# Designing a nanobody against an Hpt domain

The surface this nanobody covers, on an Hpt domain-containing protein from Desulfobacterales, is mostly helical: a patch of leucines, alanines and a phenylalanine, bordered by acidic side chains. All structures and binding outcomes here are computed, and none has been tested experimentally.

Target sequence: MNFKEMGANLGLDEDEFRELVELFIMSVGAEIKKLQQGLTVADAEQVMQCAHAIKGAAGNLGIMDVSDSANTIENQATNKDLTHVAQVVETLKEQFAVVQASVSS

Starting nanobody: QVQLVESGGGSVQPGESLRLSCQASGRISRFNSMAWYRQAPGKQRELVARISRDGKTKYGDSAWGRFTISRDNTRNTVYLQMTSLNVEDTAVYYCNGRDLFITPSGVIADYWGRGTQVTVSS

This is the structural model for those sequences.
Amino acid sequence: MNFKEMGANLGLDEDEFRELVELFIMSVGAEIKKLQQGLTVADAEQVMQCAHAIKGAAGNLGIMDVSDSANTIENQATNKDLTHVAQVVETLKEQFAVVQASVSS
Amino acid sequence: QVQLVESGGGSVQPGESLRLSCQASGRISRFNSMAWYRQAPGKQRELVARISRDGKTKYGDSAWGRFTISRDNTRNTVYLQMTSLNVEDTAVYYCNGRDLFITPSGVIADYWGRGTQVTVSS
């Protein structure tokens, strides 16, 4: 991730954008856990709501791979079709892990 | 909503010093950072100095070495100590408070004062 360029698109310097990414990690990490809980009990509304929050947060920061995966999950949950959500959740978690690693450097 | 009020501006001669103050109507500890920006006639608003909640500071190129930002959370006040002023420092100086947050609809909120004029002329 290019924090300087991504920050500039939001009118933030690199350090401010790193702080925003740290908040993103905390918030989206919590939403992923709630999404998985909803999937475990087949609560499509909870899956949809968590996916919607993840999509918006990621889109606002320009983290588009996470936003796109969350959009797919949201669409599946909106259609009450949870049969393929677990696969997309694993992709989302891998993409999220890349973001987590980016702030450790 | 939080209001920010700048004071301490005025007219000075080159080489002199000024101290700007920004009084907040609420707790400044709520902001992720506070800052001073300036805007000279015909120019874009530019960062002068920023101080994070944990006290880390950053200075714009024109301010480095001459200006010092500080904050007093007890008094809900942010200061800009300006030394070695020159004509190029003439501008309206604005106090800023910035929140960073994560929601589907937005991630930044900026709060601005009305500004205080600093004029440096011989």

Numbering is sequential along each chain, not by an antibody scheme, and residues belong to the binder unless marked as the target's. At the start, the CDR3 loop lays L100, I102, V107 and I108 across the hydrophobic patch. R50 in CDR2 and R98 in CDR3 form salt bridges with target E16, K58 in CDR2 pairs with target D13, and N32 in CDR1 hydrogen-bonds to target E19.

1. Carrying S105E, the binder is predicted to bind better than the starting design. Serine and glutamate at this CDR3 position both only graze target N60, so the contacts do not explain the gain. This mutant becomes the best design so far.

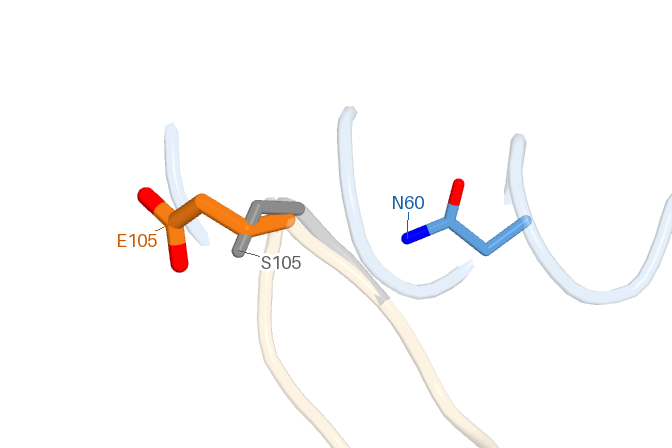
S105E beside target N60, with the old side chain gray, the new one orange and the target's residues blue. Only one of the repeated predictions is pictured each time, with dashes for its possible hydrogen bonds; the text goes by what most predictions agree on, which may be fewer bonds.

2. F101L is likely a large setback. Either side chain just brushes target L20 and L23, but farther along CDR3, P104 loses its packing against target A53. The aromatic ring may help shape the loop in a way leucine cannot. F101 stays.

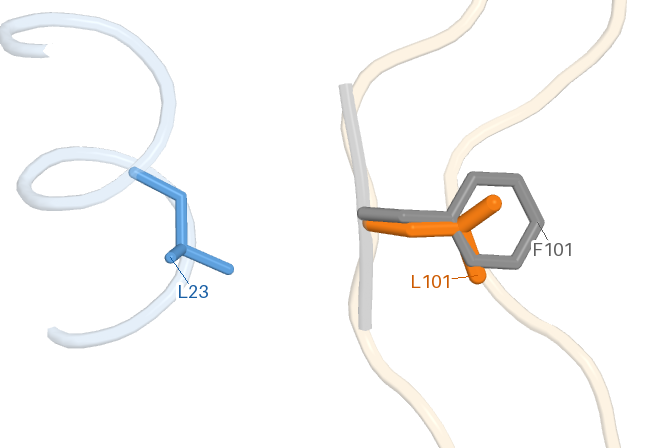
F101L beside target L23.

3. For F101V, I102V and I108L together, the predicted outcome is a large loss of affinity. V101 no longer reaches target L23, the shorter V102 loses target S27, and L108 keeps target L12 but gives up target L10, which V107 picks up. All three remain hydrophobic, suggesting that shape matters too, though no single replacement can be blamed. None is kept.

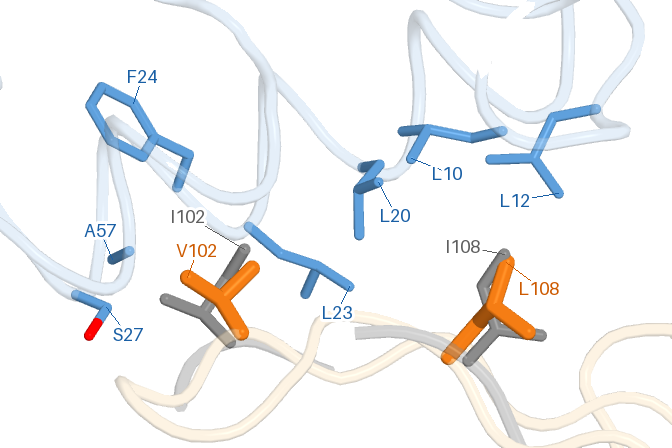
I102V and I108L among target L10, L12, L20, L23, F24, S27 and A57.

4. With S52T, T103S, P104T and I108V, modelled binding is stronger than for the best design so far. Where proline rests on target A53, T104 also reaches target H52 and G56, and positions 103 and 104 keep their backbone hydrogen bonds to target N60. V108 cedes target L10 to V107, while position 52 in CDR2 still makes no lasting contact. N32 and K58 lose packing on target E19 and D13, respectively. Threonine's broader fit against the helix is a plausible but unproven source of the gain. All four replacements carry forward.

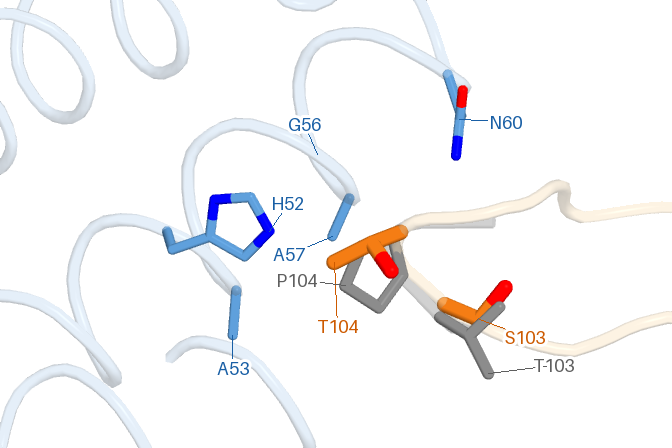
P104T and T103S near target H52, A53, G56, A57 and N60.

5. Carrying K58M, F101R, I102R and G106A, the binder is predicted to bind far worse, and it cannot be placed reliably on the target. Methionine cannot keep the salt bridge to target D13, and arginine brings a charge to where I102 nestles among target L23, F24, S27 and A57. Either could be costly, as could losing the ring at 101. The mutant is discarded.

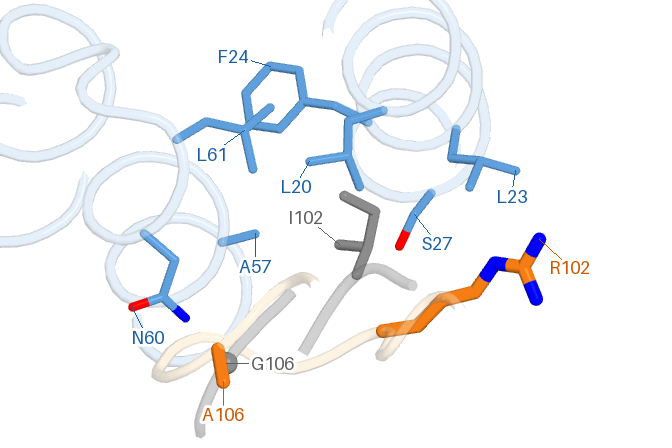
I102R and G106A laid onto the earlier design's pose, near target L23, F24, S27, A57 and N60.

6. F101Y is likely a wash. Tyrosine skims target L20 and L23 just as phenylalanine does. Set beside F101L, this suggests that the position needs an aromatic ring and tolerates an added hydroxyl. The best design so far retains F101.

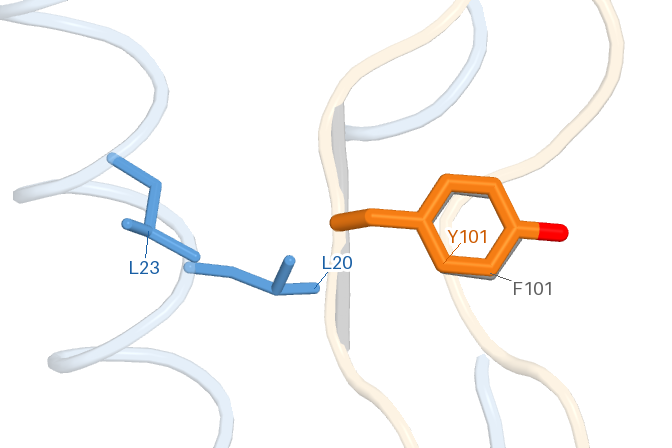
F101Y beside target L20 and L23.

7. For S103T, T104P and V108I, the prediction is a loss of affinity. The backbone bonds to target N60 survive, but proline gives up target H52 and G56, and I108 takes target L10 back from V107. Because this undoes mutant 4 except for S52T, it supports the value of those CDR3 replacements as a group. S103, T104 and V108 remain.

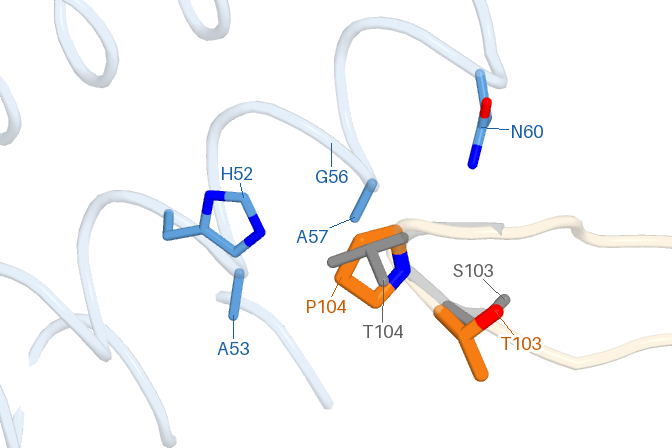
T104P and S103T near target H52, A53, G56, A57 and N60.

8. Against the best design so far, I102G is computed to bind far more weakly. Glycine removes the side chain lying against target L23, F24, S27 and A57, and no dependable binding position emerges. I102 probably serves as a hydrophobic anchor, although glycine may also loosen the loop. Isoleucine stays.

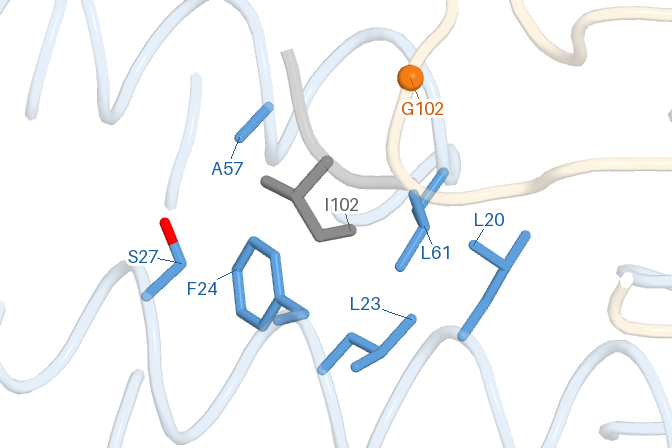
I102G laid onto the earlier design's pose, near target L20, L23, F24, S27 and A57.

9. Carrying L100D, F101R, G106A and V107I, the binder is expected to bind far worse. L100 had covered target L12, E16, E19 and L20, and V107 target L10, L20 and L61; the new arrangement is uncertain. Aspartate may be repelled by the target glutamates, but the ring at 101 is also gone, so the causes cannot be separated. Nothing carries forward.

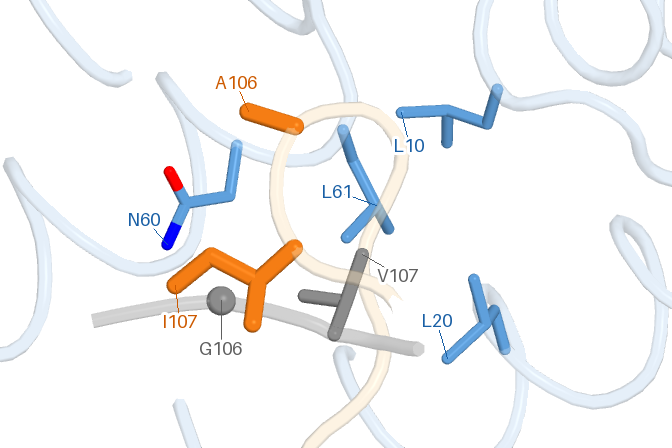
V107I and G106A laid onto the earlier design's pose, near target L10, L20, N60 and L61.

10. The combination of K58Q, R98L, S103G and T104K is likely a major setback, and it yields no trustworthy complex. It removes the charges that pair with target D13 and E16, along with the arginine that hydrogen-bonds to the backbone of target G11. A long lysine may also fit poorly where threonine meets target H52, A53 and G56. The mutant is dropped.

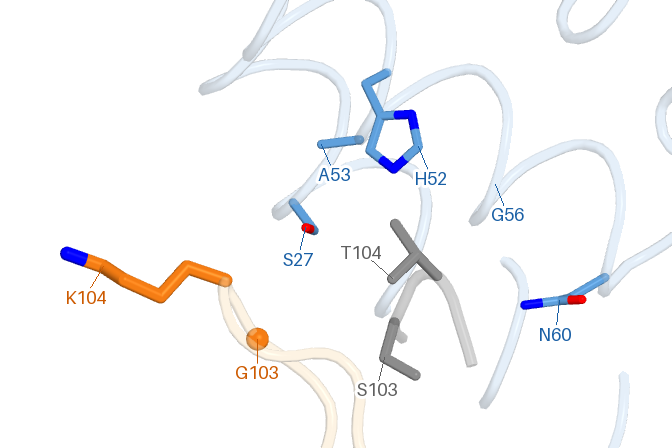
T104K and S103G laid onto the earlier design's pose, near target H52, A53, G56 and N60.

11. For S29E, D54E and D99R, the predicted outcome is a gain of affinity. These positions lie in CDR1, CDR2 and CDR3, respectively, and none holds a persistent target contact before or after. Elsewhere, N32 regains its packing on target E19. D99R might suit the acidic surface at a distance, or the loops might settle differently, but the contacts leave the cause open. All three join the best design so far.

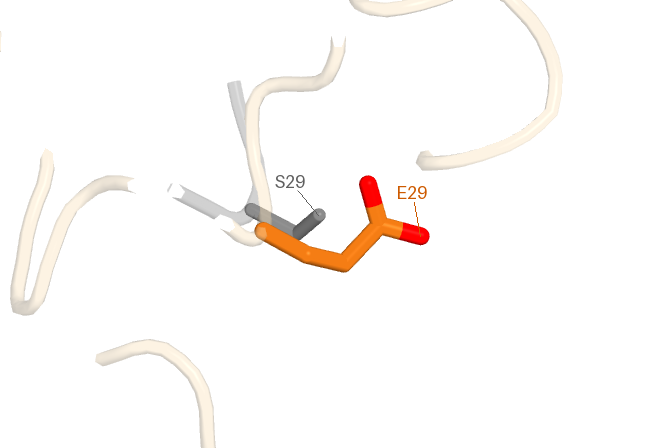
S29E, with no target residue close enough to draw.

12. With L100F, F101Y, G106D and V108N, modelled binding is far weaker than for the best design so far. F100 keeps target L12, E16 and E19 and adds target L20, while positions 101 and 106 remain in glancing contact. Polar N108, however, only grazes target L10 and L12, losing valine's packing on the latter. That loss, crowding at 100 or reduced flexibility at 106 could be responsible; F101Y alone made little difference earlier. None is adopted.

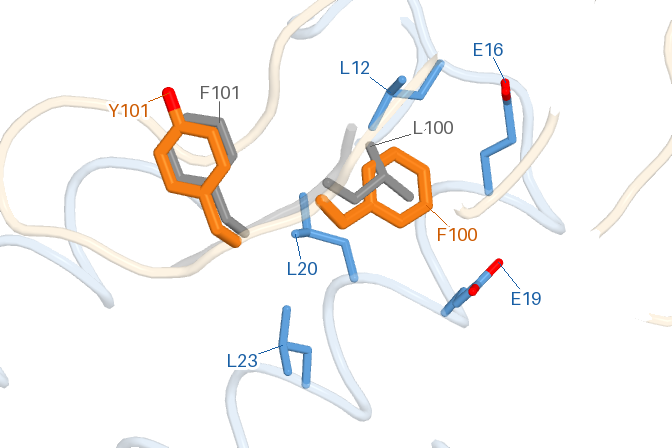
L100F and F101Y near target L12, E16, E19, L20 and L23.

13. Carrying N32D, L100P, T104R and V108L, the binder is predicted to bind far worse, with no reliable placement. Aspartate would put a negative charge where N32 hydrogen-bonds to target E19. Proline may distort the loop where L100 lies on target L12, E16 and E19, and arginine may crowd target A53 and G56. The mutant is set aside.

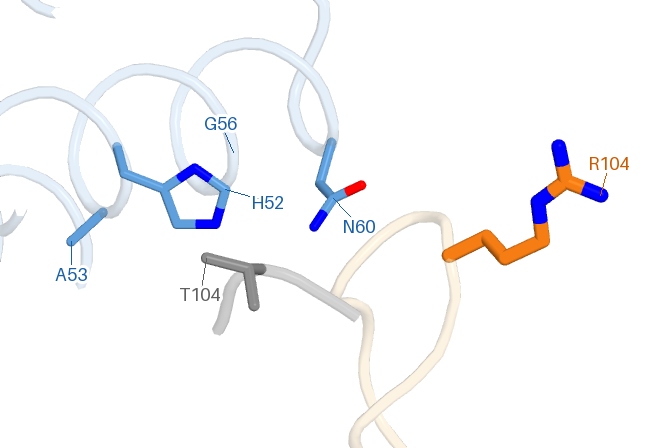
T104R laid onto the earlier design's pose, near target H52, A53, G56 and N60.

14. Together, F101I, S103A and T104V are likely a large setback. The backbone bonds to target N60 persist, but V104 loses threonine's packing on target A53 and G56, and I101 no longer brushes target L23. Valine resembles threonine in shape, so the hydroxyl may matter, though the missing aromatic ring could account for the result by itself. These replacements are not kept.

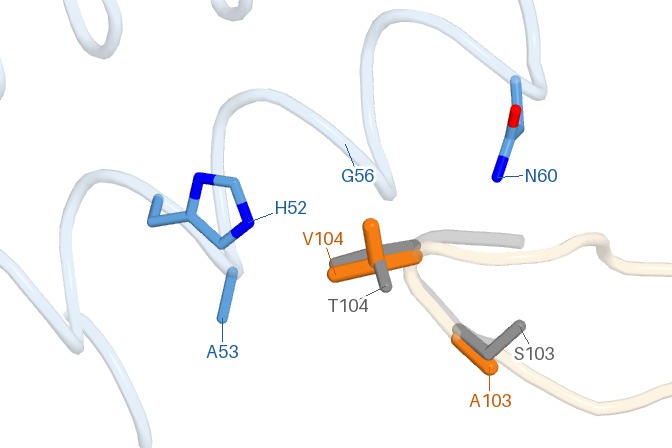
T104V and S103A near target H52, A53, G56 and N60.

15. For R50D, F101L and G106L, the prediction is a large loss of affinity, and the new contacts cannot be assigned with confidence. R50D turns the salt-bridge partner of target E16 into a like charge, and G106L adds bulk beside target N60. Since F101L was very damaging alone, their own costs are unknown. The best design so far stands.

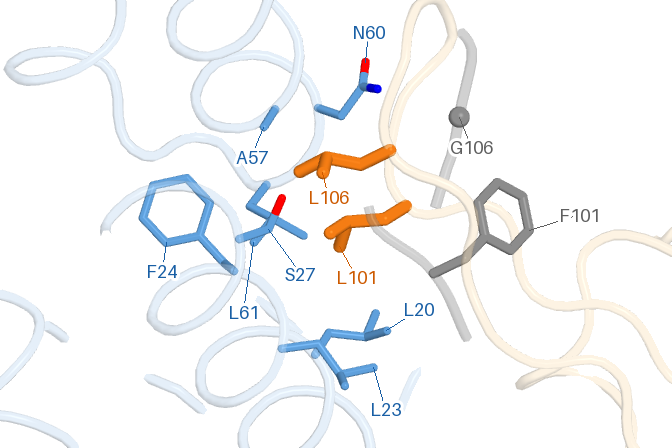
F101L and G106L near target L20, L23, F24, N60 and L61.

16. With S33V, R50I and S103P, computed binding is far weaker than for the best design so far, and no convincing pose appears. S33 in CDR1 had only grazed target E16, whereas R50 had formed a salt bridge with it that isoleucine cannot make. Proline restricts the backbone and lacks an amide hydrogen, so it may disturb the bond from position 103 to target N60. This mutant is also dropped.

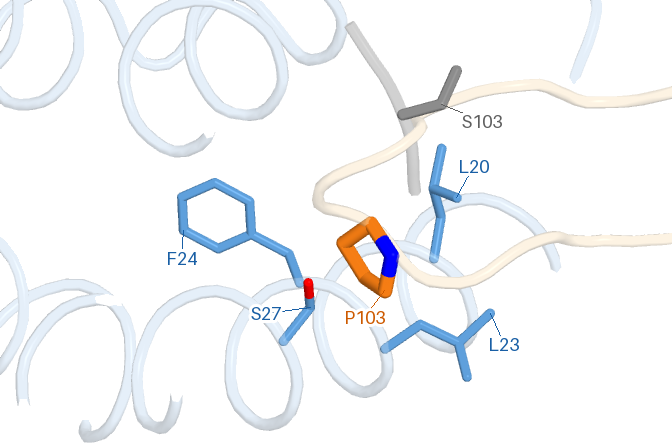
S103P laid onto the earlier design's pose, near target L20, L23, F24 and S27.

The best design overall is mutant 11, which carries S29E, S52T, D54E, D99R, T103S, P104T, S105E and I108V. It is predicted to bind far better than the starting nanobody, with a confidently modelled interface.

Final nanobody: QVQLVESGGGSVQPGESLRLSCQASGRIERFNSMAWYRQAPGKQRELVARITREGKTKYGDSAWGRFTISRDNTRNTVYLQMTSLNVEDTAVYYCNGRRLFISTEGVVADYWGRGTQVTVSS

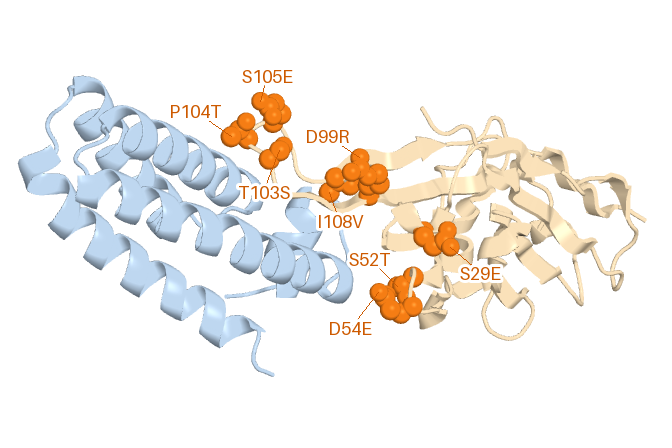
The final complex, with the target pale blue, the binder pale orange and side chains that differ from the start as orange spheres.

For this target, the predictions favor a hydrophobic CDR3 face: I102 against target L20, L23 and F24, L100 and V108 on target L12, and V107 on target L10, L20 and L61. They favor phenylalanine or tyrosine at 101, despite its light contact. Small hydroxyl-bearing residues at 103 and 104 do well in combination with V108, with the backbone bonding to target N60 and T104 lying on target A53 and G56.

Around that core, the predictions favor partners for the acidic border: R50 and R98 for target E16, K56 for target D15, K58 for target D13 and D15, and neutral N32 for target E19. Glutamate at 105 and the group E29, E54 and R99 also help, for unclear reasons. The clearest things to avoid are stripping the side chain from 102 and trading the ring at 101 for leucine. Combined mutants argue, less directly, against removing the salt bridges, putting charged or polar groups on the hydrophobic face, placing proline at 100 or 103, and replacing G106.